# Minibinder substitutions against a bacterial nicotinate-nucleotide adenylyltransferase

A valine on an exposed strand was the landmark of this site on a probable bacterial nicotinate-nucleotide adenylyltransferase. The starting 93-residue minibinder paired a strand with its backbone and laid a helix over its side chain, while other binder strands covered the target's neighboring helices. All structures and binding effects below came from computer modelling, not measurement.

Target sequence: MTSIGIFGGSFNPPHVAHQLVALYVLETQAVDELWLVPVFEHPLGKKPAAPFEHRVEQCERLAASLPRTRVSRAEQESGEARTVDLLEWLHRQHPGTKFALVLGTDLNAERPQWKNFDRIQQLARLITVQRGGFTQGETNLVLPEVSSTHVRALLKSGGEVSHLVPREVLAAIRAARTYT

Starting binder: MSFKELKELYKKLEEAKKEIKEKGLEKELKNHISLALFQKNNGEPKVIFQTLSGIKLAPPKKAKEIVENLKPESEAEEIYKKGLKEIVEELDI

This is the structural model for those sequences.
């Protein structure tokens, strides 16, 4: 029986807090794999500043630093914008798979308030994460305070980001001139 | 250790970052070591390090060794390492 963690978000750009959360999930939440699922398009919502293909490449660099992690284009492939519809699609594509959904206020900020929450809970186990840290059951976690908004502001102003963005992710940002 | 106690310990790194910023040394901080702290109740606290060579989970003694072996190349990196040392030394009790 395969269990897959779904870590959705804009990843605009991915940063060190995303990386730390990912390893935390892999080490503590009993998933066989973790999928980074970058947001594709939000016709009625906020669009990430960076092109989807740039964010996919940056997520690939993040995933390469982690065990059992890959990037999934599931939002693009499914055409689904709502989490519940994406999960329905994922179950159709992967019969017999169990999903765990990583939820966080800051790390998933581009996702709207969870309508159909009861259905989402039927489709996936929920893993809650907060910026700065959280308590979940018997586990206490403290994370650095990092936001993609702050990273983007520093990149635009020529500020230093090497302590906020993993080296290979930053290399991809520089090569594509994302956020200049 | 409680969540509140872990957060207070983590502030030593925030203090180091504040000192670096106040001295105008941010551009000298080229080390991208970041960490998360976690502890299951009544268990051994652990450190997740993000380093140049990847990301690693370490118990307190190994975390202390990792920090001790860091080789700072600037005043900013020395200040940052001092904050890291304060954290890992408190965890290794």
């Amino acid at each position: 029986m395969t269990s897959i963690g779904i870590f959705g978000g804009s990843f605009n750009p991915p940063h060190v807090a995303h990386q730390l959360v990912a390893l935390y999930v892999l080490e503590t939440q009993a998933v066989d794999e973790l999928w980074l699922v970058p947001v594709f398009e939000h016709p009625l919502g906020k669009k990430p500043a960076a092109p989807f293909e740039h964010r996919v490449e940056q997520c690939e660099r993040l995933a390469a630093s982690l065990p059992r992690t890959r990037v999934s284009r599931a939002e693009q492939e499914s055409g689904e914008a709502r989490t519940v519809d994406l999960l329905e699609w994922l179950h159709r594509q992967h019969p017999g798979t169990k999903f765990a959904l990583v939820l966080g206020t800051d790390l998933n900020a581009e996702r709207p308030q969870w309508k159909n929450f009861d259905r989402i809970q039927q489709l996936a186990r929920l893993i809650t994460v907060q910026r700065g840290g959280f308590t979940q059951g018997e586990t206490n976690l403290v994370l650095p305070e990092v936001s993609s908004t702050h990273v983007r502001a520093l990149l635009k102003s020529g500020g230093e980001v090497s302590h906020l963005v993993p080296r290979e992710v930053l290399a991809a940002i520089r090569a594509a001139r994302t956020y200049t | 250790m409680s969540f509140k106690e872990l957060k207070e310990l983590y502030k030593k790194l925030e203090e180091a970052k504040k000192e670096i910023k106040e001295k105008g040394l941010e551009k000298e901080l080229k080390n991208h070591i970041s960490l998360a702290l976690f502890q299951k109740n009544n268990g051994e606290p652990k450190v997740i390090f993000q380093t140049l060579s990847g990301i690693k989970l370490a118990p307190p003694k190994k975390a202390k060794e990792i920090v001790e072996n860091l080789k700072p190349e600037s005043e900013a990196e020395e200040i940052y390492k001092k904050g890291l040392k304060e954290i890992v030394e408190e965890l290794d009790i």

Each design was compared with the parent sequence, meaning the best binder up to that point. Substitutions always refer to the binder.

## 1. Y10V, L29V and F38L

Together these substitutions ranked lower than the parent sequence. In the binder's first helix, Tyr10 had covered target Val142 and Pro144, whereas the shorter Val10 reached only Val142. Loop position 29 remained peripheral, and strand residue Leu38 kept the phenylalanine's contacts with target Thr28 and Leu141, adding Tyr24. Binder Leu6 also lost Val142. Thinner helix packing may have mattered, but no substitution was isolated.

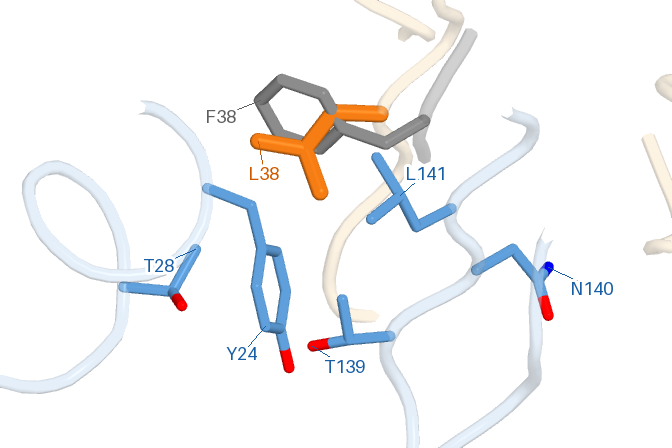
F38L near target Tyr24, Thr28 and Leu141, with the old side chain gray, the new one orange and target residues blue. The close-ups each come from a single predicted structure, whose polar contacts are dashed; only those that persist from model to model count as bonds in the text.

## 2. L6A

L6A was strongly disfavored by the calculation. Leu6, in the first helix, had rested against target Val142, and with alanine the model could not place the binder reliably. A methyl group was probably too short to fill that hydrophobic space.

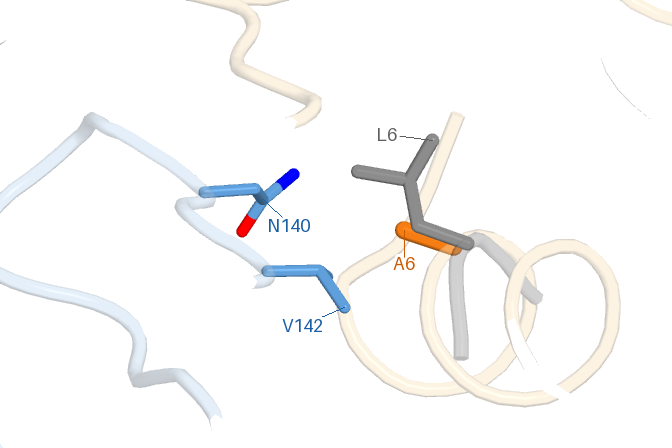
L6A beside target Asn140 and Val142.

## 3. S2D, H32F and I55L

Predicted affinity was lower with this combination. Position 2 stayed at the fringe of target Asn140. Loop residue His32 had leaned on target His163, but Phe32 found no stable partner. On the third strand, Leu55 kept target Gln19, Leu23 and Leu66 while losing Leu20. Binder Leu6 and Phe38 also lost packing, so the cause was unresolved.

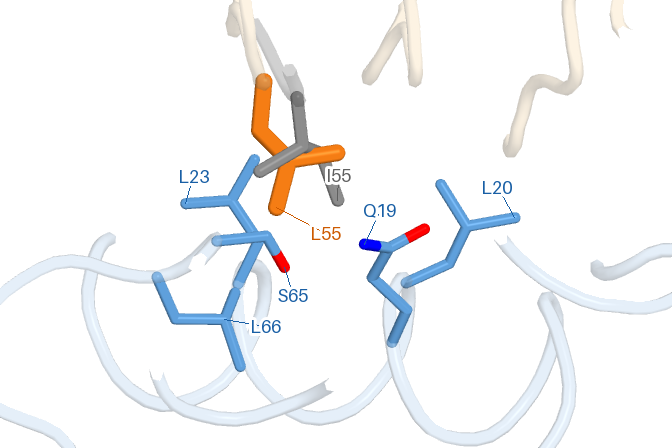
I55L among target Gln19, Leu20, Leu23 and Leu66.

## 4. F38Y

F38Y left the ranking essentially unchanged, and the parent sequence was retained. Tyrosine preserved the ring's packing on target Thr28 and Leu141 and added Tyr24. This strand position apparently had room for a hydroxyl but little use for it.

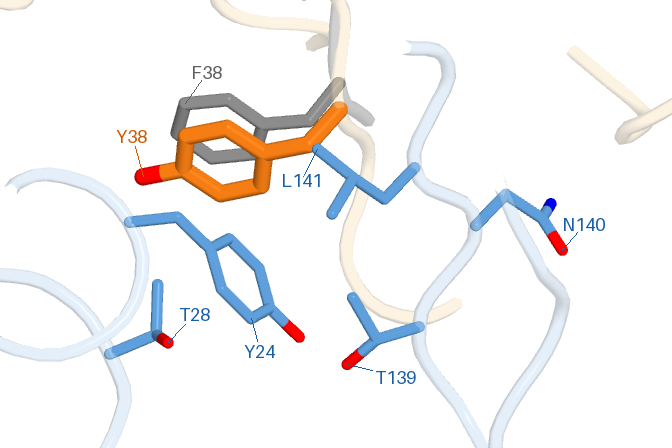
F38Y beside target Tyr24, Thr28 and Leu141.

## 5. L6I, K40Q and L52Y

By the model, this design was much less likely to bind. No dependable complex emerged. Strand residue Lys40 had only grazed target Glu138 and Thr139, as loop residue Leu52 had grazed Arg167. Given design 2, reshaping Leu6 against target Val142 was a plausible cause, though the other substitutions could have contributed.

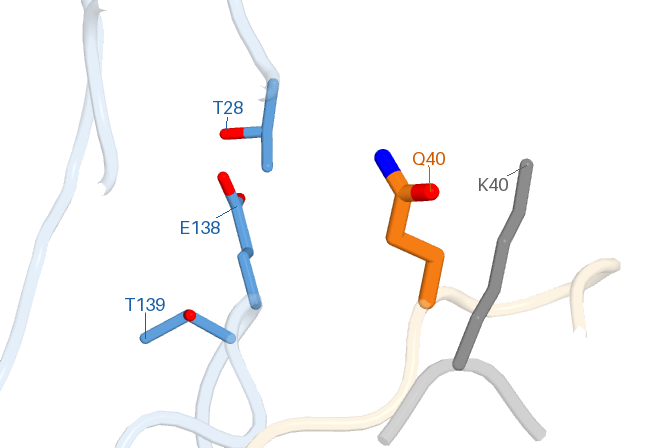
K40Q near target Thr28, Glu138 and Thr139.

## 6. E26R

E26R was computed to be highly unfavorable. Loop residue Glu26 had only brushed target Glu160, yet arginine left the binder's placement uncertain. The contacts did not explain this, and simple charge pairing would have suggested the opposite.

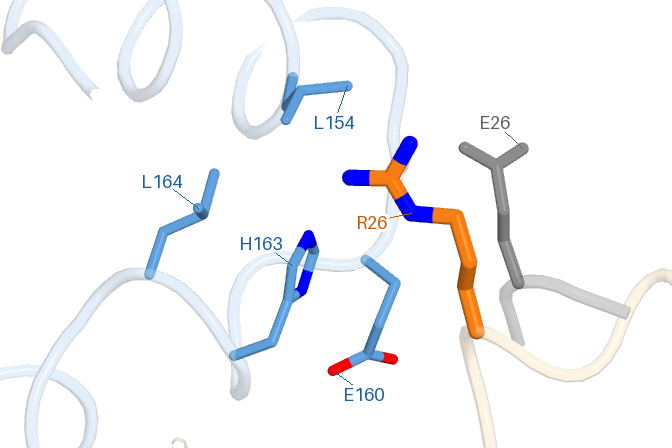
E26R near target Leu154, Glu160, His163 and Leu164.

## 7. E26D

With E26D, predicted affinity stayed about level, and the substitution was not kept. Aspartate remained marginal to target Glu160, while binder Leu52 settled against target Arg167. The loop seemed to tolerate either acidic side chain, possibly for reasons internal to the binder.

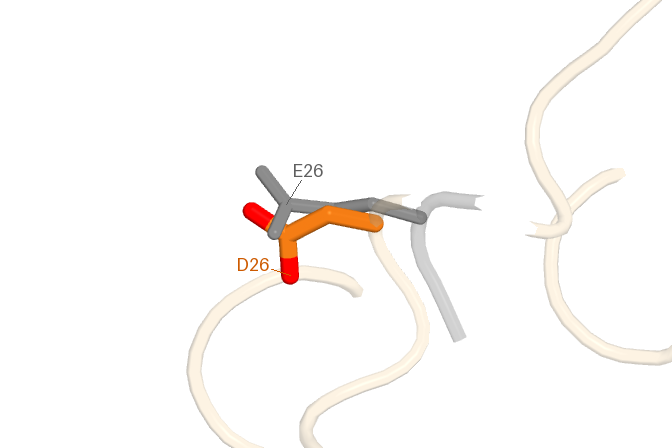
E26D, with no target residue near enough to be drawn.

## 8. Q50K

The calculation disfavored Q50K. On the second strand, Gln50 had lightly touched target Val16, Gln19 and Pro166, and lysine packed more fully against them. However, binder Leu6 and Lys7 lost target Val142, and Ile55 lost Leu20. The longer, charged side chain may have gained local contact by shifting the binder off its hydrophobic supports.

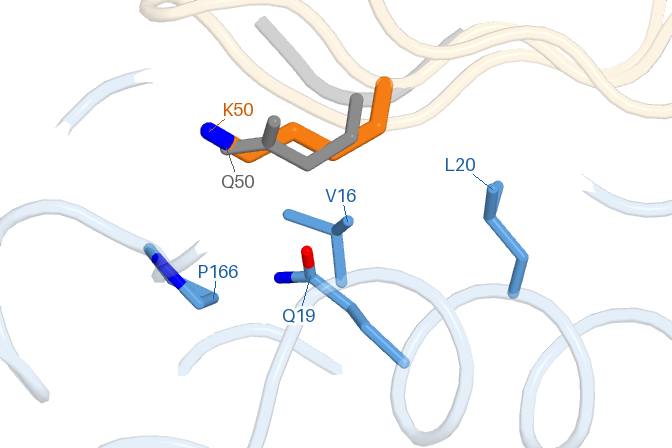
Q50K among target Val16, Gln19, Leu20 and Pro166.

## 9. I55V

I55V ranked higher and gave the new parent sequence. Valine gave up target Leu20 but held Gln19, Leu23 and Leu66, while binder Ala36 gained target Leu143 and Leu52 gained Arg167. Valine retained the beta-branching that suits a strand, and its smaller size may have let neighboring residues settle closer.

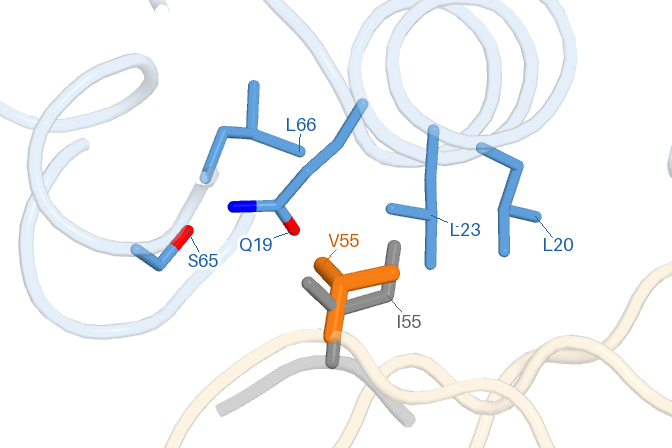
I55V facing target Gln19, Leu20, Leu23 and Leu66.

## 10. V55L

Predicted affinity was far lower after V55L. Leucine met the same target residues, Gln19, Leu23 and Leu66, although binder Ala36 lost Leu143 and Phe38 gained Thr139. These small shifts hardly accounted for the drop. Moving the branch point away from the backbone may have suited the strand poorly.

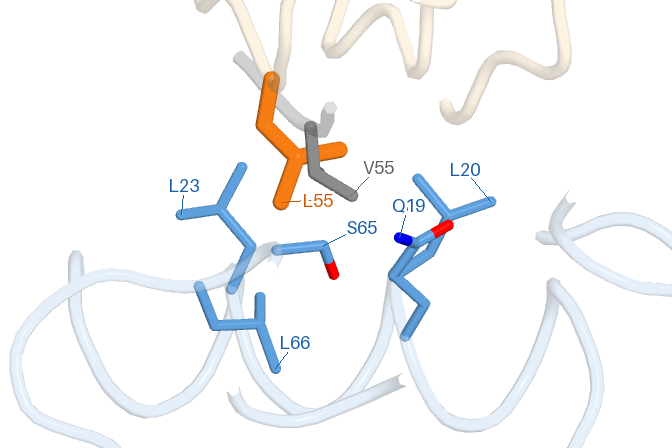
V55L against target Gln19, Leu23 and Leu66.

## 11. I48Y

I48Y ranked far lower. Ile48, on the second strand, had nestled among target Leu20, Leu23 and Tyr24, and the tyrosine design had no trustworthy docked arrangement. A long, rigid ring with a polar tip probably could not fit this hydrophobic helix face.

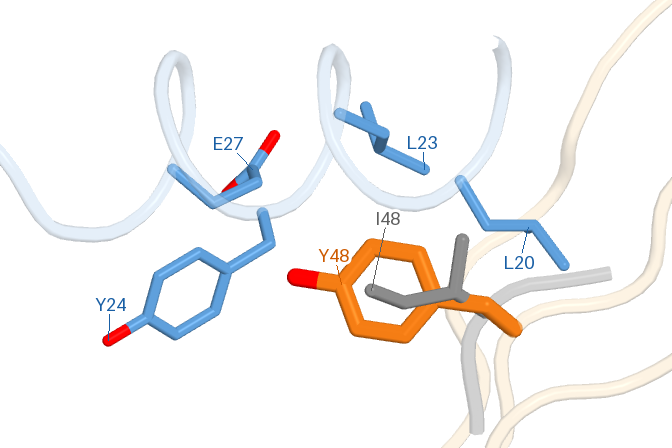
I48Y near target Leu20, Leu23, Tyr24 and Glu27.

## 12. V55M

V55M made the binder less likely to bind, by the model. Methionine kept valine's partners, target Gln19, Leu23 and Leu66, but binder Leu52 lost Arg167. Like leucine, it lacked beta-branching, suggesting that hydrophobicity alone was insufficient here.

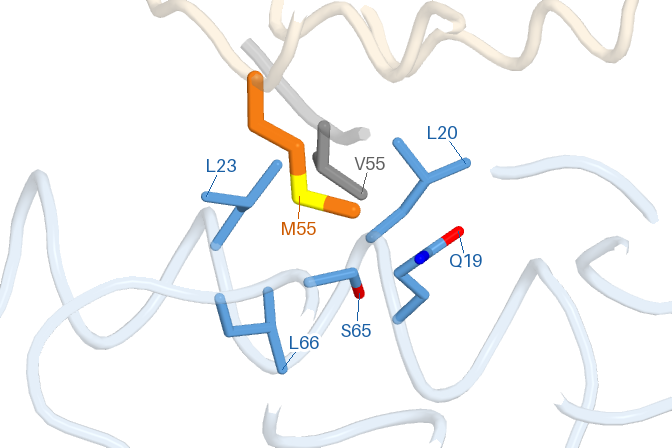
V55M beside target Gln19, Leu23 and Leu66.

## 13. K7S, Q39T and V55I

The calculation favored this set, and all three substitutions were carried forward. Helix residue Ser7 largely withdrew from target Val142, where lysine had packed. Thr39 kept glutamine's backbone hydrogen bond to target Asn140, with a side chain well suited to strands. The restored Ile55 regained target Leu20 and added Ser65. Binder Met1 gained a backbone hydrogen bond to Asn140 and Phe3 reached Leu141, while Ala36 lost Leu143. The benefit could not be assigned to any one substitution.

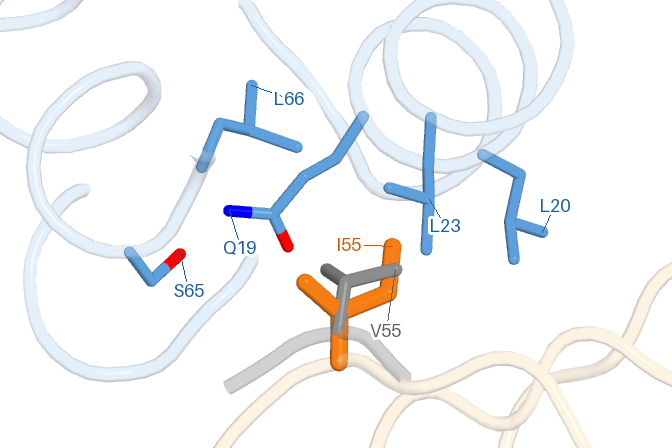
V55I among target Gln19, Leu20, Leu23, Ser65 and Leu66.

## 14. H32S

H32S was computed to be favorable and entered the parent sequence. His32 had packed on target His163 and hydrogen-bonded to its backbone, whereas serine made only slight contact. Instead, binder Leu29 packed on His163, and Ser34 recovered the hydrogen bond to its backbone seen in the starting design. A small loop residue may have made room for these neighbors.

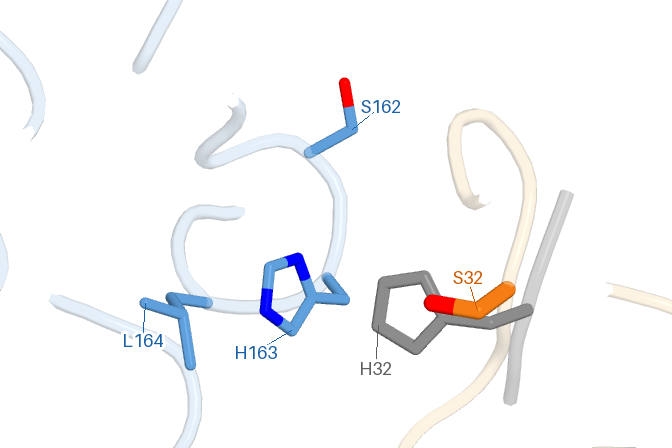
H32S near target Ser162, His163 and Leu164.

## 15. L37Y

For L37Y, predicted affinity was much lower. Leu37 had paired with target Val142 through a backbone hydrogen bond, and with tyrosine the binding geometry became uncertain. Tyrosine has the same backbone groups, so its bulk presumably disturbed the strand pairing or the binder's own packing.

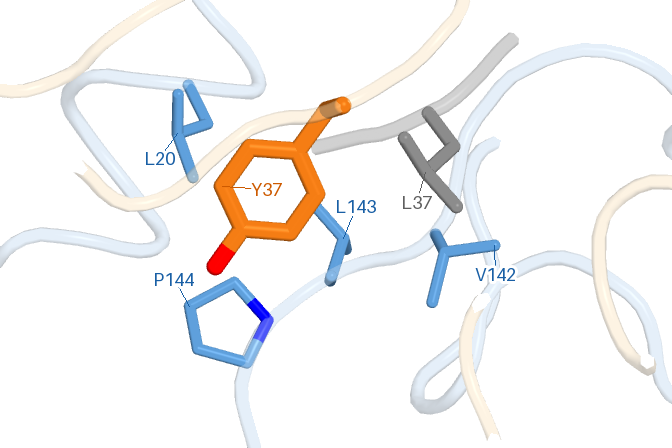
L37Y near target Leu20, Val142, Leu143 and Pro144.

## 16. L6V

L6V was heavily disfavored by the calculation. Leu6 by then contacted target Asn140 as well as Val142, and valine yielded no reliable complex. Alongside the alanine and isoleucine designs, this suggested a need for leucine's particular reach and shape. Beta-branched residues also tend to suit helices less well.

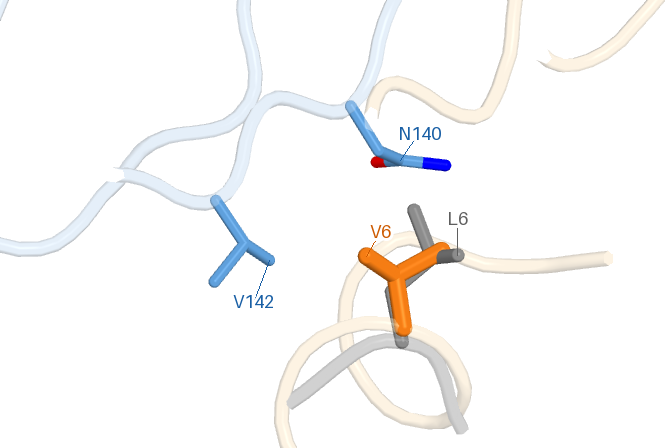
L6V beside target Asn140 and Val142, with the variant overlaid on the earlier design's pose.

## The best design and what the predictions favor

Design 14 was the best overall, differing from the start by K7S, H32S and Q39T. It ranked far higher than the starting binder, and its interface was modelled with confidence.

Final binder: MSFKELSELYKKLEEAKKEIKEKGLEKELKNSISLALFTKNNGEPKVIFQTLSGIKLAPPKKAKEIVENLKPESEAEEIYKKGLKEIVEELDI

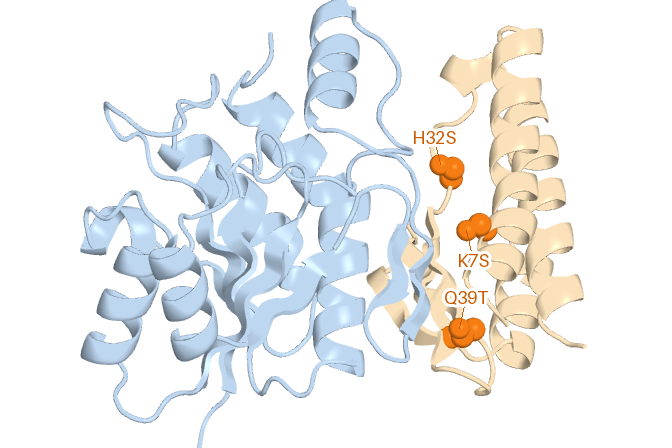
The whole final complex, with the target pale blue, the binder pale orange and side chains differing from the start as orange spheres.

The predictions favored a binder strand whose backbone paired with target Glu138, Asn140 and Val142, through positions 41, 39 and 37. Binder Phe3, Leu6 and Tyr10 covered that target strand, with leucine preferred over every alternative tried at position 6. Phenylalanine and tyrosine served about equally at position 38, against target Tyr24, Thr28 and Leu141.

On the target helix bearing Leu20 and Leu23, the calculations favored compact, beta-branched hydrophobic residues: isoleucine at binder position 48, and isoleucine or valine at 55. Near target His163, they favored a small serine at 32, with Leu29 and Ser34 making the contacts.

The modelled results argued against tyrosine at binder positions 37 and 48, leucine or methionine at 55, lysine at 50, and arginine in place of the acidic residue at 26.